A glutamine on a helix of the target, followed directly by an aspartate, marked the site examined here. The target was a VRR-NUC domain-containing protein from Actinomyces, possibly a single domain of it, and the binder was a 112-residue nanobody. All structures and binding effects described here were obtained by computation, and none was measured.

Target sequence: MNEAAFQSQVVDLAKWCGWKVFHWPDSRRVTQPGWPDLVFVRAPEFFCAELKTNTGRLSKDQVQVLSELQDSGIEVHVWRPKDLHAITARLRH

Starting nanobody sequence: EVQLVESGGGLVQAGGSLRLSCVASGITFSDHLLAWYRQPPGNERDWVATIRRERTNYADSVKGRFTVSRDNAKNTLYLQMNSLEPEDTATYYCWDLHYEIWGQGTLVTVSS

In silico complex, binder last:
Amino acid sequence: MNEAAFQSQVVDLAKWCGWKVFHWPDSRRVTQPGWPDLVFVRAPEFFCAELKTNTGRLSKDQVQVLSELQDSGIEVHVWRPKDLHAITARLRH
Amino acid sequence: EVQLVESGGGLVQAGGSLRLSCVASGITFSDHLLAWYRQPPGNERDWVATIRRERTNYADSVKGRFTVSRDNAKNTLYLQMNSLEPEDTATYYCWDLHYEIWGQGTLVTVSS
Repeated sequence: MNEAAFQSQVVDLAKWCGWKVFHWPDSRRVTQPGWPDLVFVRAPEFFCAELKTNTGRLSKDQVQVLSELQDSGIEVHVWRPKDLHAITARLRH
Repeated sequence: EVQLVESGGGLVQAGGSLRLSCVASGITFSDHLLAWYRQPPGNERDWVATIRRERTNYADSVKGRFTVSRDNAKNTLYLQMNSLEPEDTATYYCWDLHYEIWGQGTLVTVSS
């Protein structure tokens, strides 16, 4: 499964579970590289996830940004198609 | 080669406590973002807790009962599990974001 198809699946699942989902479609318009692909909001809950293919690797910038989000108290995940059951569990929580 | 090895799992009565450890070999944890996950028998893997430096986040199901910590001098990540319930029965895995690696898991069984 390619990343775009995986993202669509995750977004649809999240909306079904009552989340607002924010997606960053154009990285050239950001001030810093590495921001996570998806942000999920369902008050009072808020978290971020980076999406990858099963074999895709995080870039150095992605690792840095996820680490700094965690330092700021933000829940962060790295999600792959093989994690679909864990993703479902988190989103249904 | 980089490996994470979990230990400390076992059988415990409901209301009991266990302390899990995850030791890294081939690398140092340093300031890495580390996490605990768990997979109940026959179910999906669930996120438990995340730590970097002194910042922690917990899944709601474990808040107030579990404490994640680290000891960089021992290159070890810990999960202190208190007030255990049968629903906490799972294989517990540690994860390192920076190397994108998992440990082999350690089984925790909580009997009623």

Residues were numbered sequentially along each chain, without an antibody numbering scheme. In the starting model, the nanobody's CDR1 and CDR2 met target Gln70, and CDR2 also engaged Asp71. CDR3 lay against target Leu58, Val63, Leu66 and Val78 and reached Arg57 and Arg80, while the framework touched Glu75, His77, His85 and His93. Each trial applied mutations to the reference, meaning the best design at that point.

## Trial 1: T50L

T50L was predicted to be far worse than the reference, here the starting design. Thr50 of the binder's CDR2 had rested against target Gln70, whereas the leucine variant could not be placed reliably on the target. Leucine is longer than threonine and lacks its hydroxyl, so crowding or lost polarity beside the glutamine may have been responsible. Thr50 was retained.

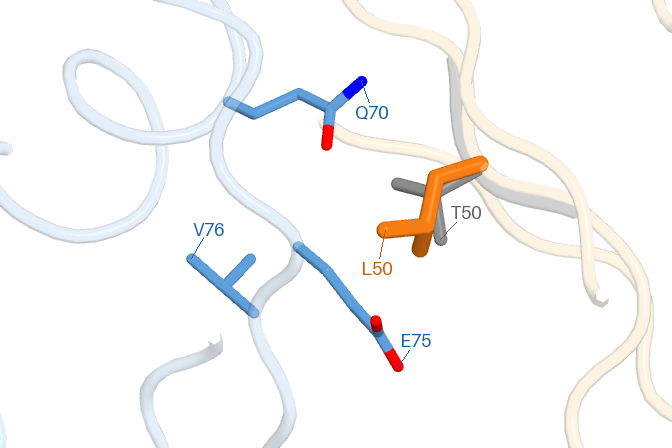
T50L near target Gln70, Glu75 and Val76, with the old side chain in gray, the new one in orange and target residues in blue. Throughout, dashed lines are the polar contacts of just the one model drawn; the text follows the consensus of the predictions, so the two can differ.

## Trial 2: R53N+R55T

For R53N+R55T, the model expected binding to rise. Binder Arg53 had formed a salt bridge with target Asp71, which Asn53 replaced with a hydrogen bond. Thr55, also in CDR2, preserved the interactions of Arg55: a hydrogen bond from its backbone to Gln70, another to the backbone of Asp71, and contact with that aspartate. Binder Asn57 gained a hydrogen bond to the backbone of target Ile74.

Shorter neutral side chains may have let the loop settle more closely, with binder Arg52 still available to balance the charge of Asp71. Neither mutation could be credited alone, and the pair entered the reference.

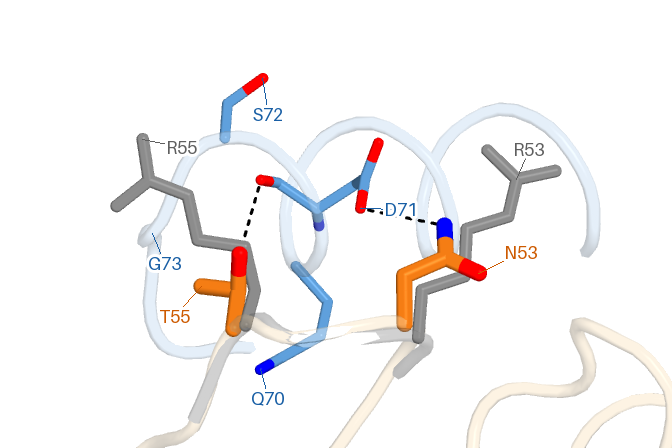
R53N+R55T beside target Gln70, Asp71, Ser72 and Gly73.

## Trial 3: L97Q

L97Q came out far behind the reference in predicted binding. Leu97, in the binder's CDR3, had nestled among target Leu58, Val63 and Leu66; with glutamine, the model found no dependable arrangement of the complex. An amide buried among these hydrocarbon side chains would give up water without finding hydrogen-bond partners, a plausible reason for the loss. The mutation was discarded.

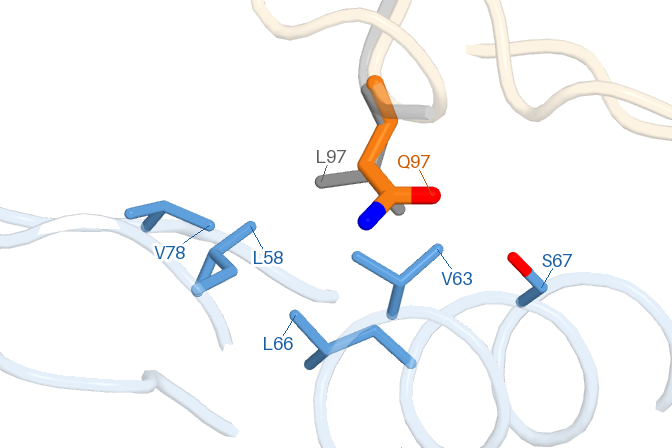
L97Q among target Leu58, Val63, Leu66, Ser67 and Val78.

## Trial 4: I51S

According to the model, I51S likely enhanced binding. Both isoleucine and serine at this CDR2 position only grazed target Gln70, but their neighbours shifted. The backbone of binder Thr50 gained a hydrogen bond to Gln70, and Arg52 came into contact with the same residue. Thr55 exchanged its hydrogen bond to the Asp71 backbone for one to the Gln70 backbone.

The benefit therefore appeared indirect, as though removing the isoleucine had allowed CDR2 to close around the glutamine. Ser51 was carried forward.

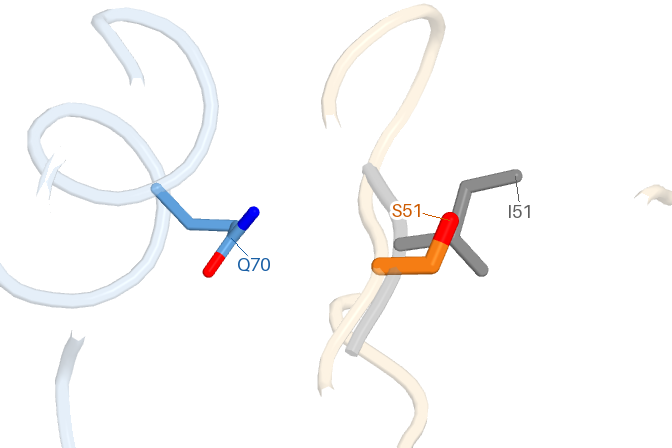
I51S near target Gln70.

## Trial 5: E54G

The E54G variant was predicted to associate with the target about as readily as the reference. Neither residue at this CDR2 position made lasting contact with the target. Nearby, binder Asn53 gained contact with target Asp71, and Thr55 recovered its hydrogen bond to that residue's backbone while giving up hydrogen bonding with Gln70 and contact with Gly73. These changes may have offset one another. The reference kept Glu54.

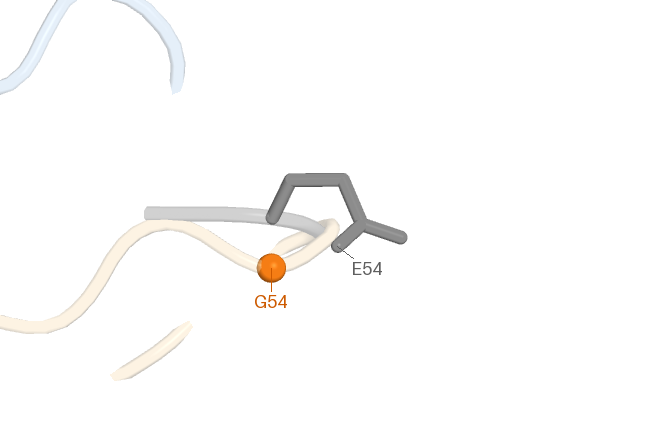
E54G, with no target residue close enough to be drawn.

## Trial 6: N57Y+L97I

Against the reference, N57Y+L97I was computed to be far worse. Binder Asn57, in CDR2, had hydrogen-bonded to target Gln70 and the backbones of Gly73 and Ile74 while lying against Glu75. Leu97 had occupied the patch formed by target Leu58, Val63 and Leu66. The variant gave no trustworthy complex from which to read new contacts.

Tyrosine probably could not reproduce the compact bonding of the amide, and isoleucine, which branches closer to the backbone than leucine, may have fitted the patch poorly. The effects could not be separated, and both mutations were dropped.

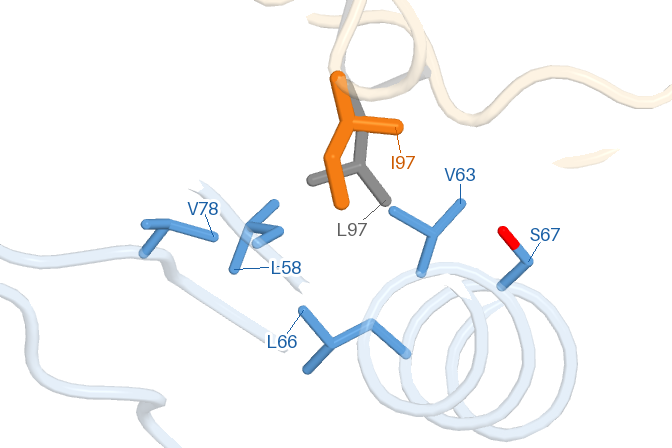
L97I, one mutation of the pair, among target Leu58, Val63, Leu66, Ser67 and Val78.

## Trial 7: N57L

With N57L, binding was expected to fall. Leucine stayed in contact with target Gln70, Gly73, Ile74 and Glu75, but formed none of the hydrogen bonds that asparagine had made. Binder Arg52 also lost contact with Gln70, and Thr55 lost hydrogen bonds to it while gaining one to the Asp71 backbone.

Because the two side chains are similar in size, the result suggested that this position needed the amide's polarity, and that filling the space was insufficient. Asn57 remained.

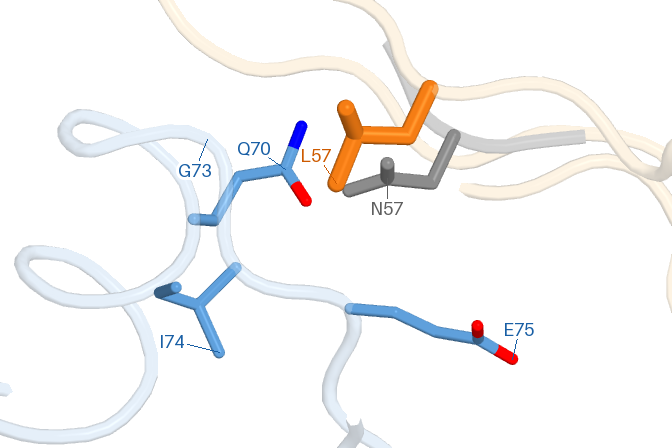
N57L beside target Gln70, Gly73, Ile74 and Glu75.

## Trial 8: T28N+L97M

The prediction placed T28N+L97M ahead of the reference. Position 28, in the binder's CDR1, had no persistent target contact before or after the change. Met97 kept the leucine's contacts with target Leu58, Val63 and Leu66 and extended to Val78. Binder Arg52 lost a hydrogen bond to the backbone of target Ser67.

A flexible, unbranched, nonpolar side chain may have followed the hydrophobic patch more fully, although no variant separated this effect from that of T28N. Both mutations joined the reference.

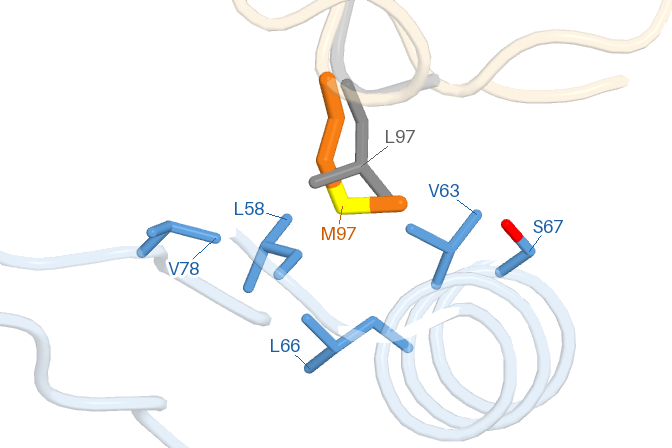
L97M, one mutation of the pair, among target Leu58, Val63, Leu66, Ser67 and Val78.

## Trial 9: T56N+E100Y

The model indicated that T56N+E100Y likely diminished binding severely. Binder Thr56, in CDR2, had only brushed target Gln70. Glu100, in CDR3, had formed a salt bridge with target Arg80, touched Leu58 and hydrogen-bonded to its backbone. The variant's position on the target was left unresolved.

Replacing a carboxylate with a bulky neutral ring beside the target's arginines was the more obvious liability, but T56N could not be excluded. Neither mutation was kept.

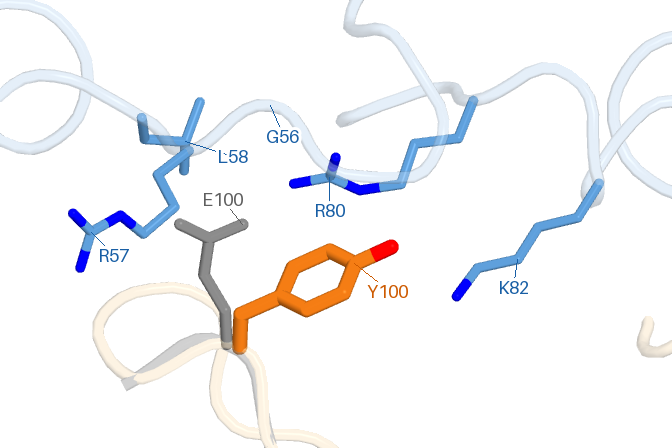
E100Y, one mutation of the pair, near target Gly56, Arg57, Leu58, Arg80 and Lys82.

## Trial 10: N57I+M97W

The N57I+M97W variant was predicted to associate far less readily than the reference. Binder Asn57 had hydrogen-bonded to target Gln70 and the Ile74 backbone, and Met97 had spanned the hydrophobic patch. No reliable complex emerged after their replacement. Isoleucine, like leucine in trial 7, lacked a hydrogen-bonding side chain, while the rigid rings of tryptophan may have been too large for the patch. Either could have caused the loss, and the reference was unchanged.

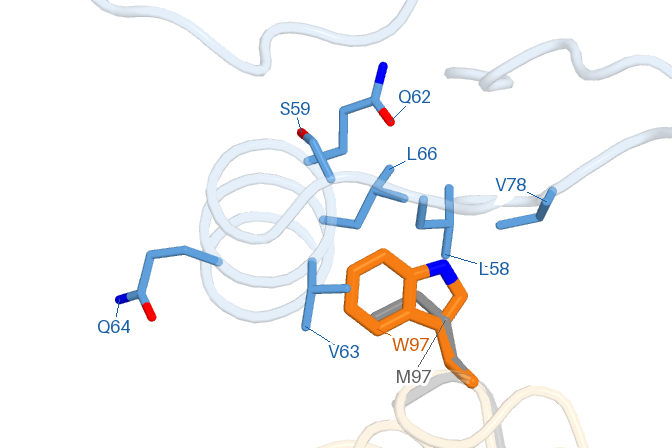
M97W, one mutation of the pair, near target Leu58, Val63, Leu66 and Val78.

## Trial 11: N57L

N57L, applied to a reference that now carried Asn28 and Met97, was predicted to be far worse. The asparagine's hydrogen bonds to target Gln70 and the Ile74 backbone were again at stake, and this time the model could not settle on a binding arrangement. The direction agreed with trial 7 and supported a need for the amide, though the contacts did not explain the larger penalty. Asn57 was retained.

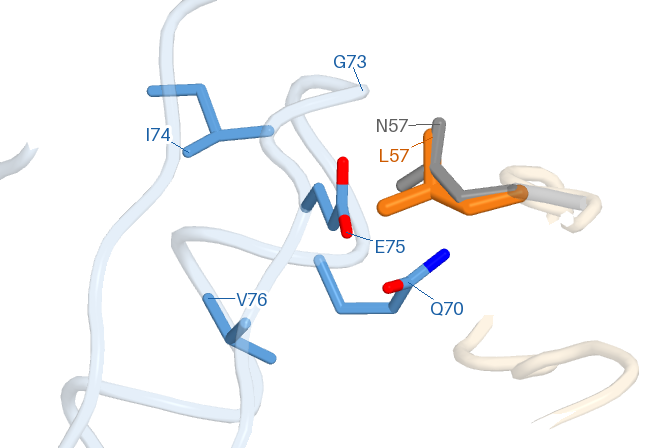
N57L near target Gln70, Gly73, Ile74, Glu75 and Val76.

## Trial 12: L33V+T50L

For L33V+T50L, the model expected binding to drop sharply. Binder Leu33, in CDR1, and Thr50 had both leaned against target Gln70, with the Thr50 backbone also hydrogen-bonding to it. The variant could not be docked with any certainty. T50L alone had fared similarly in trial 1 and may have sufficed here, so little could be inferred about Val33, except that the shorter side chain did not rescue it. Both mutations were set aside.

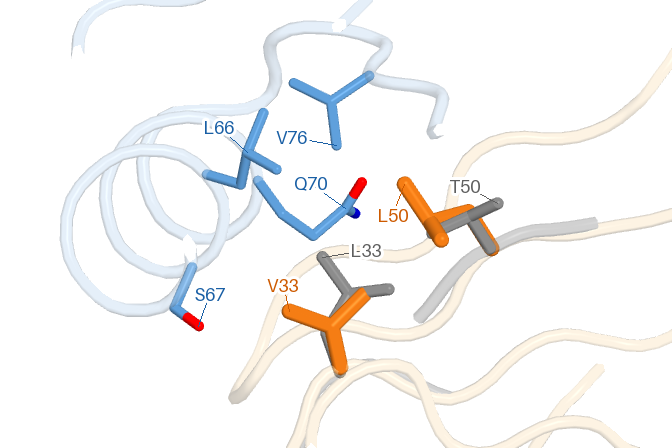
L33V+T50L near target Leu66, Ser67, Gln70 and Val76.

## Trial 13: S51I+T55R

S51I+T55R, which restored two starting residues in CDR2, fell far behind the reference in predicted binding. Ile51 remained at the fringe of target Gln70. Arg55 kept the hydrogen bonds to Gln70 and the Asp71 backbone, but lacked the threonine's close packing against Gln70 and Gly73. Binder Thr50 lost its backbone hydrogen bond to Gln70, while Arg52 regained one to the backbone of target Ser67.

The result agreed with trials 2 and 4 and suggested a looser fit around the glutamine, although these modest contact changes did not fully explain its size. Ser51 and Thr55 stayed.

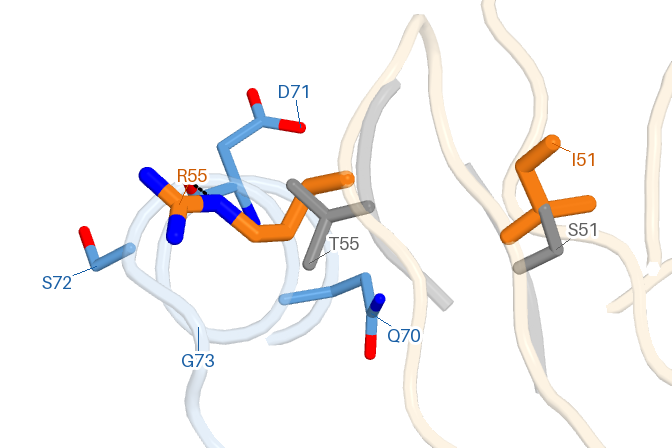
S51I+T55R beside target Gln70, Asp71, Ser72 and Gly73.

## Trial 14: Y99E

By the model's account, Y99E likely strengthened binding. Tyr99, in the binder's CDR3, had made no sustained target contact. Glu99 came just within reach of target Arg57, and the adjacent binder Glu100 gained contact with that arginine. Extra negative charge may have drawn the loop toward this basic edge of the site, even without a salt bridge from Glu99 itself. The mutation entered the reference.

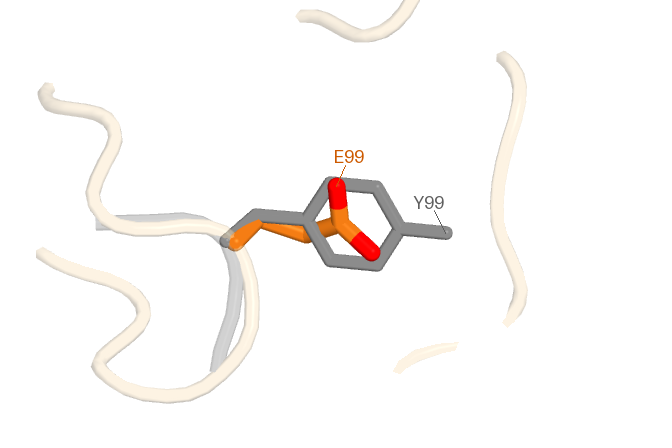
Y99E, with no target residue near enough to be drawn.

## Trial 15: S51E+T55V

The S51E+T55V variant was expected to associate about as readily as the reference. Glu51, like serine, had only marginal contact with target Gln70. Val55 kept the hydrogen bond from its backbone to Gln70 and the contact with Asp71, but lost the hydrogen bond to the Asp71 backbone.

Valine resembles threonine in shape, so compactness may have mattered more than the hydroxyl at position 55. Position 51 seemed to accept a larger polar residue, although opposing effects within the pair could not be excluded. The reference was kept.

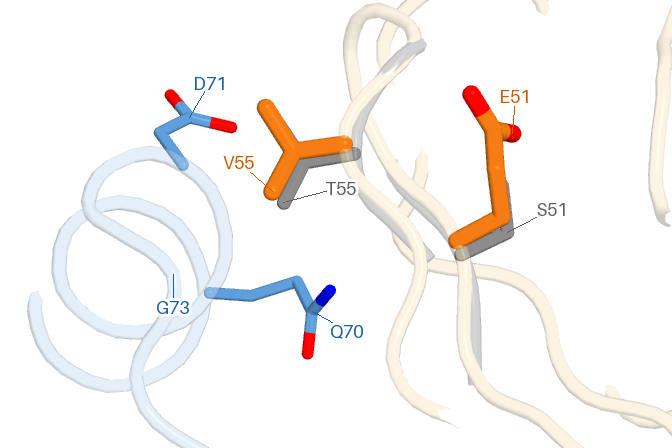
S51E+T55V near target Gln70, Asp71 and Gly73.

## Trial 16: R52G

R52G was computed to be far worse than the reference. Binder Arg52, in CDR2, had lain along target Ser67, Gln70 and Asp71 and formed a salt bridge with the aspartate. Glycine scarcely reached Gln70 or Asp71. The backbone of binder Asn53 gained a hydrogen bond to Asp71, but Thr55 lost its backbone bond to Gln70, and framework Asp46 lost a hydrogen bond to target His85.

The arginine apparently supplied both charge pairing and surface contact, and glycine may also have loosened the loop. Arg52 was retained.

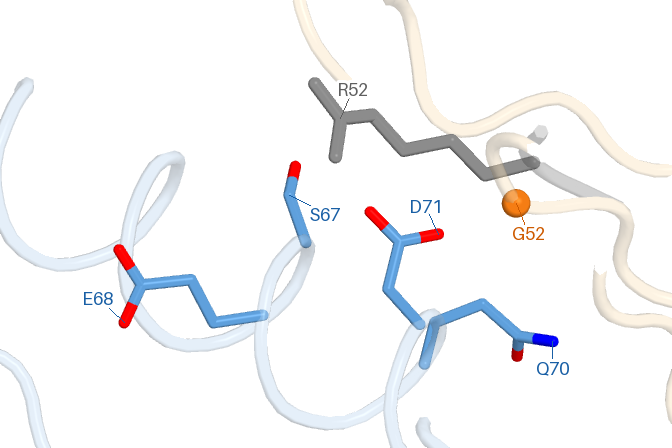
R52G beside target Ser67, Glu68, Gln70 and Asp71.

## Final design and requirements of the site

The best design was that of trial 14, carrying T28N+I51S+R53N+R55T+L97M+Y99E. It was predicted to bind far better than the starting nanobody, and its interface was modelled with confidence.

Final nanobody sequence: EVQLVESGGGLVQAGGSLRLSCVASGINFSDHLLAWYRQPPGNERDWVATSRNETTNYADSVKGRFTVSRDNAKNTLYLQMNSLEPEDTATYYCWDMHEEIWGQGTLVTVSS

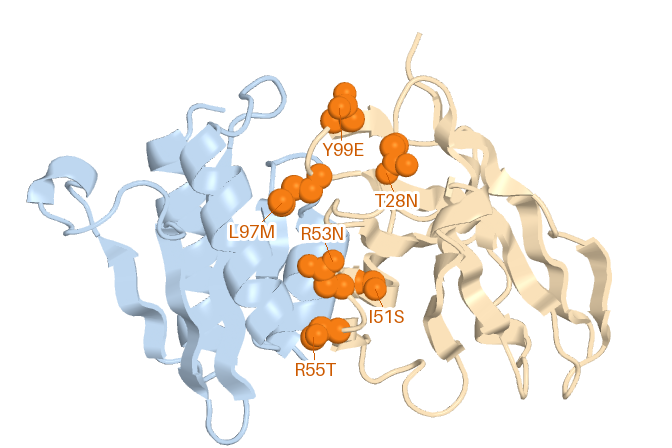
The whole final complex, with the target in pale blue, the binder in pale orange and the side chains that differ from the start as orange spheres.

Around target Gln70 and Asp71, the predictions favored a close-fitting, largely polar CDR2: threonine at binder position 50, arginine at 52 to pair with the aspartate, and asparagine at 57 for hydrogen bonding. Serine was preferred to isoleucine at 51, and the better designs combined Asn53 with a compact residue at 55. Position 54 tolerated glycine.

In CDR3, they favored a flexible nonpolar side chain at 97 for target Leu58, Val63, Leu66 and Val78, with methionine in the best design, and glutamates at 99 and 100 toward the basic edge formed by target Arg57 and Arg80. Binder Trp95, His98 and the framework contacts, including Trp47, also formed part of the interface but were never varied.

The predictions argued against leucine at binder position 50 or 57, glutamine at 97 and glycine at 52. Tyrosine or isoleucine at 57, isoleucine or tryptophan at 97, tyrosine at 100 and a return to arginine at 55 were also disfavored, though only as members of paired mutations.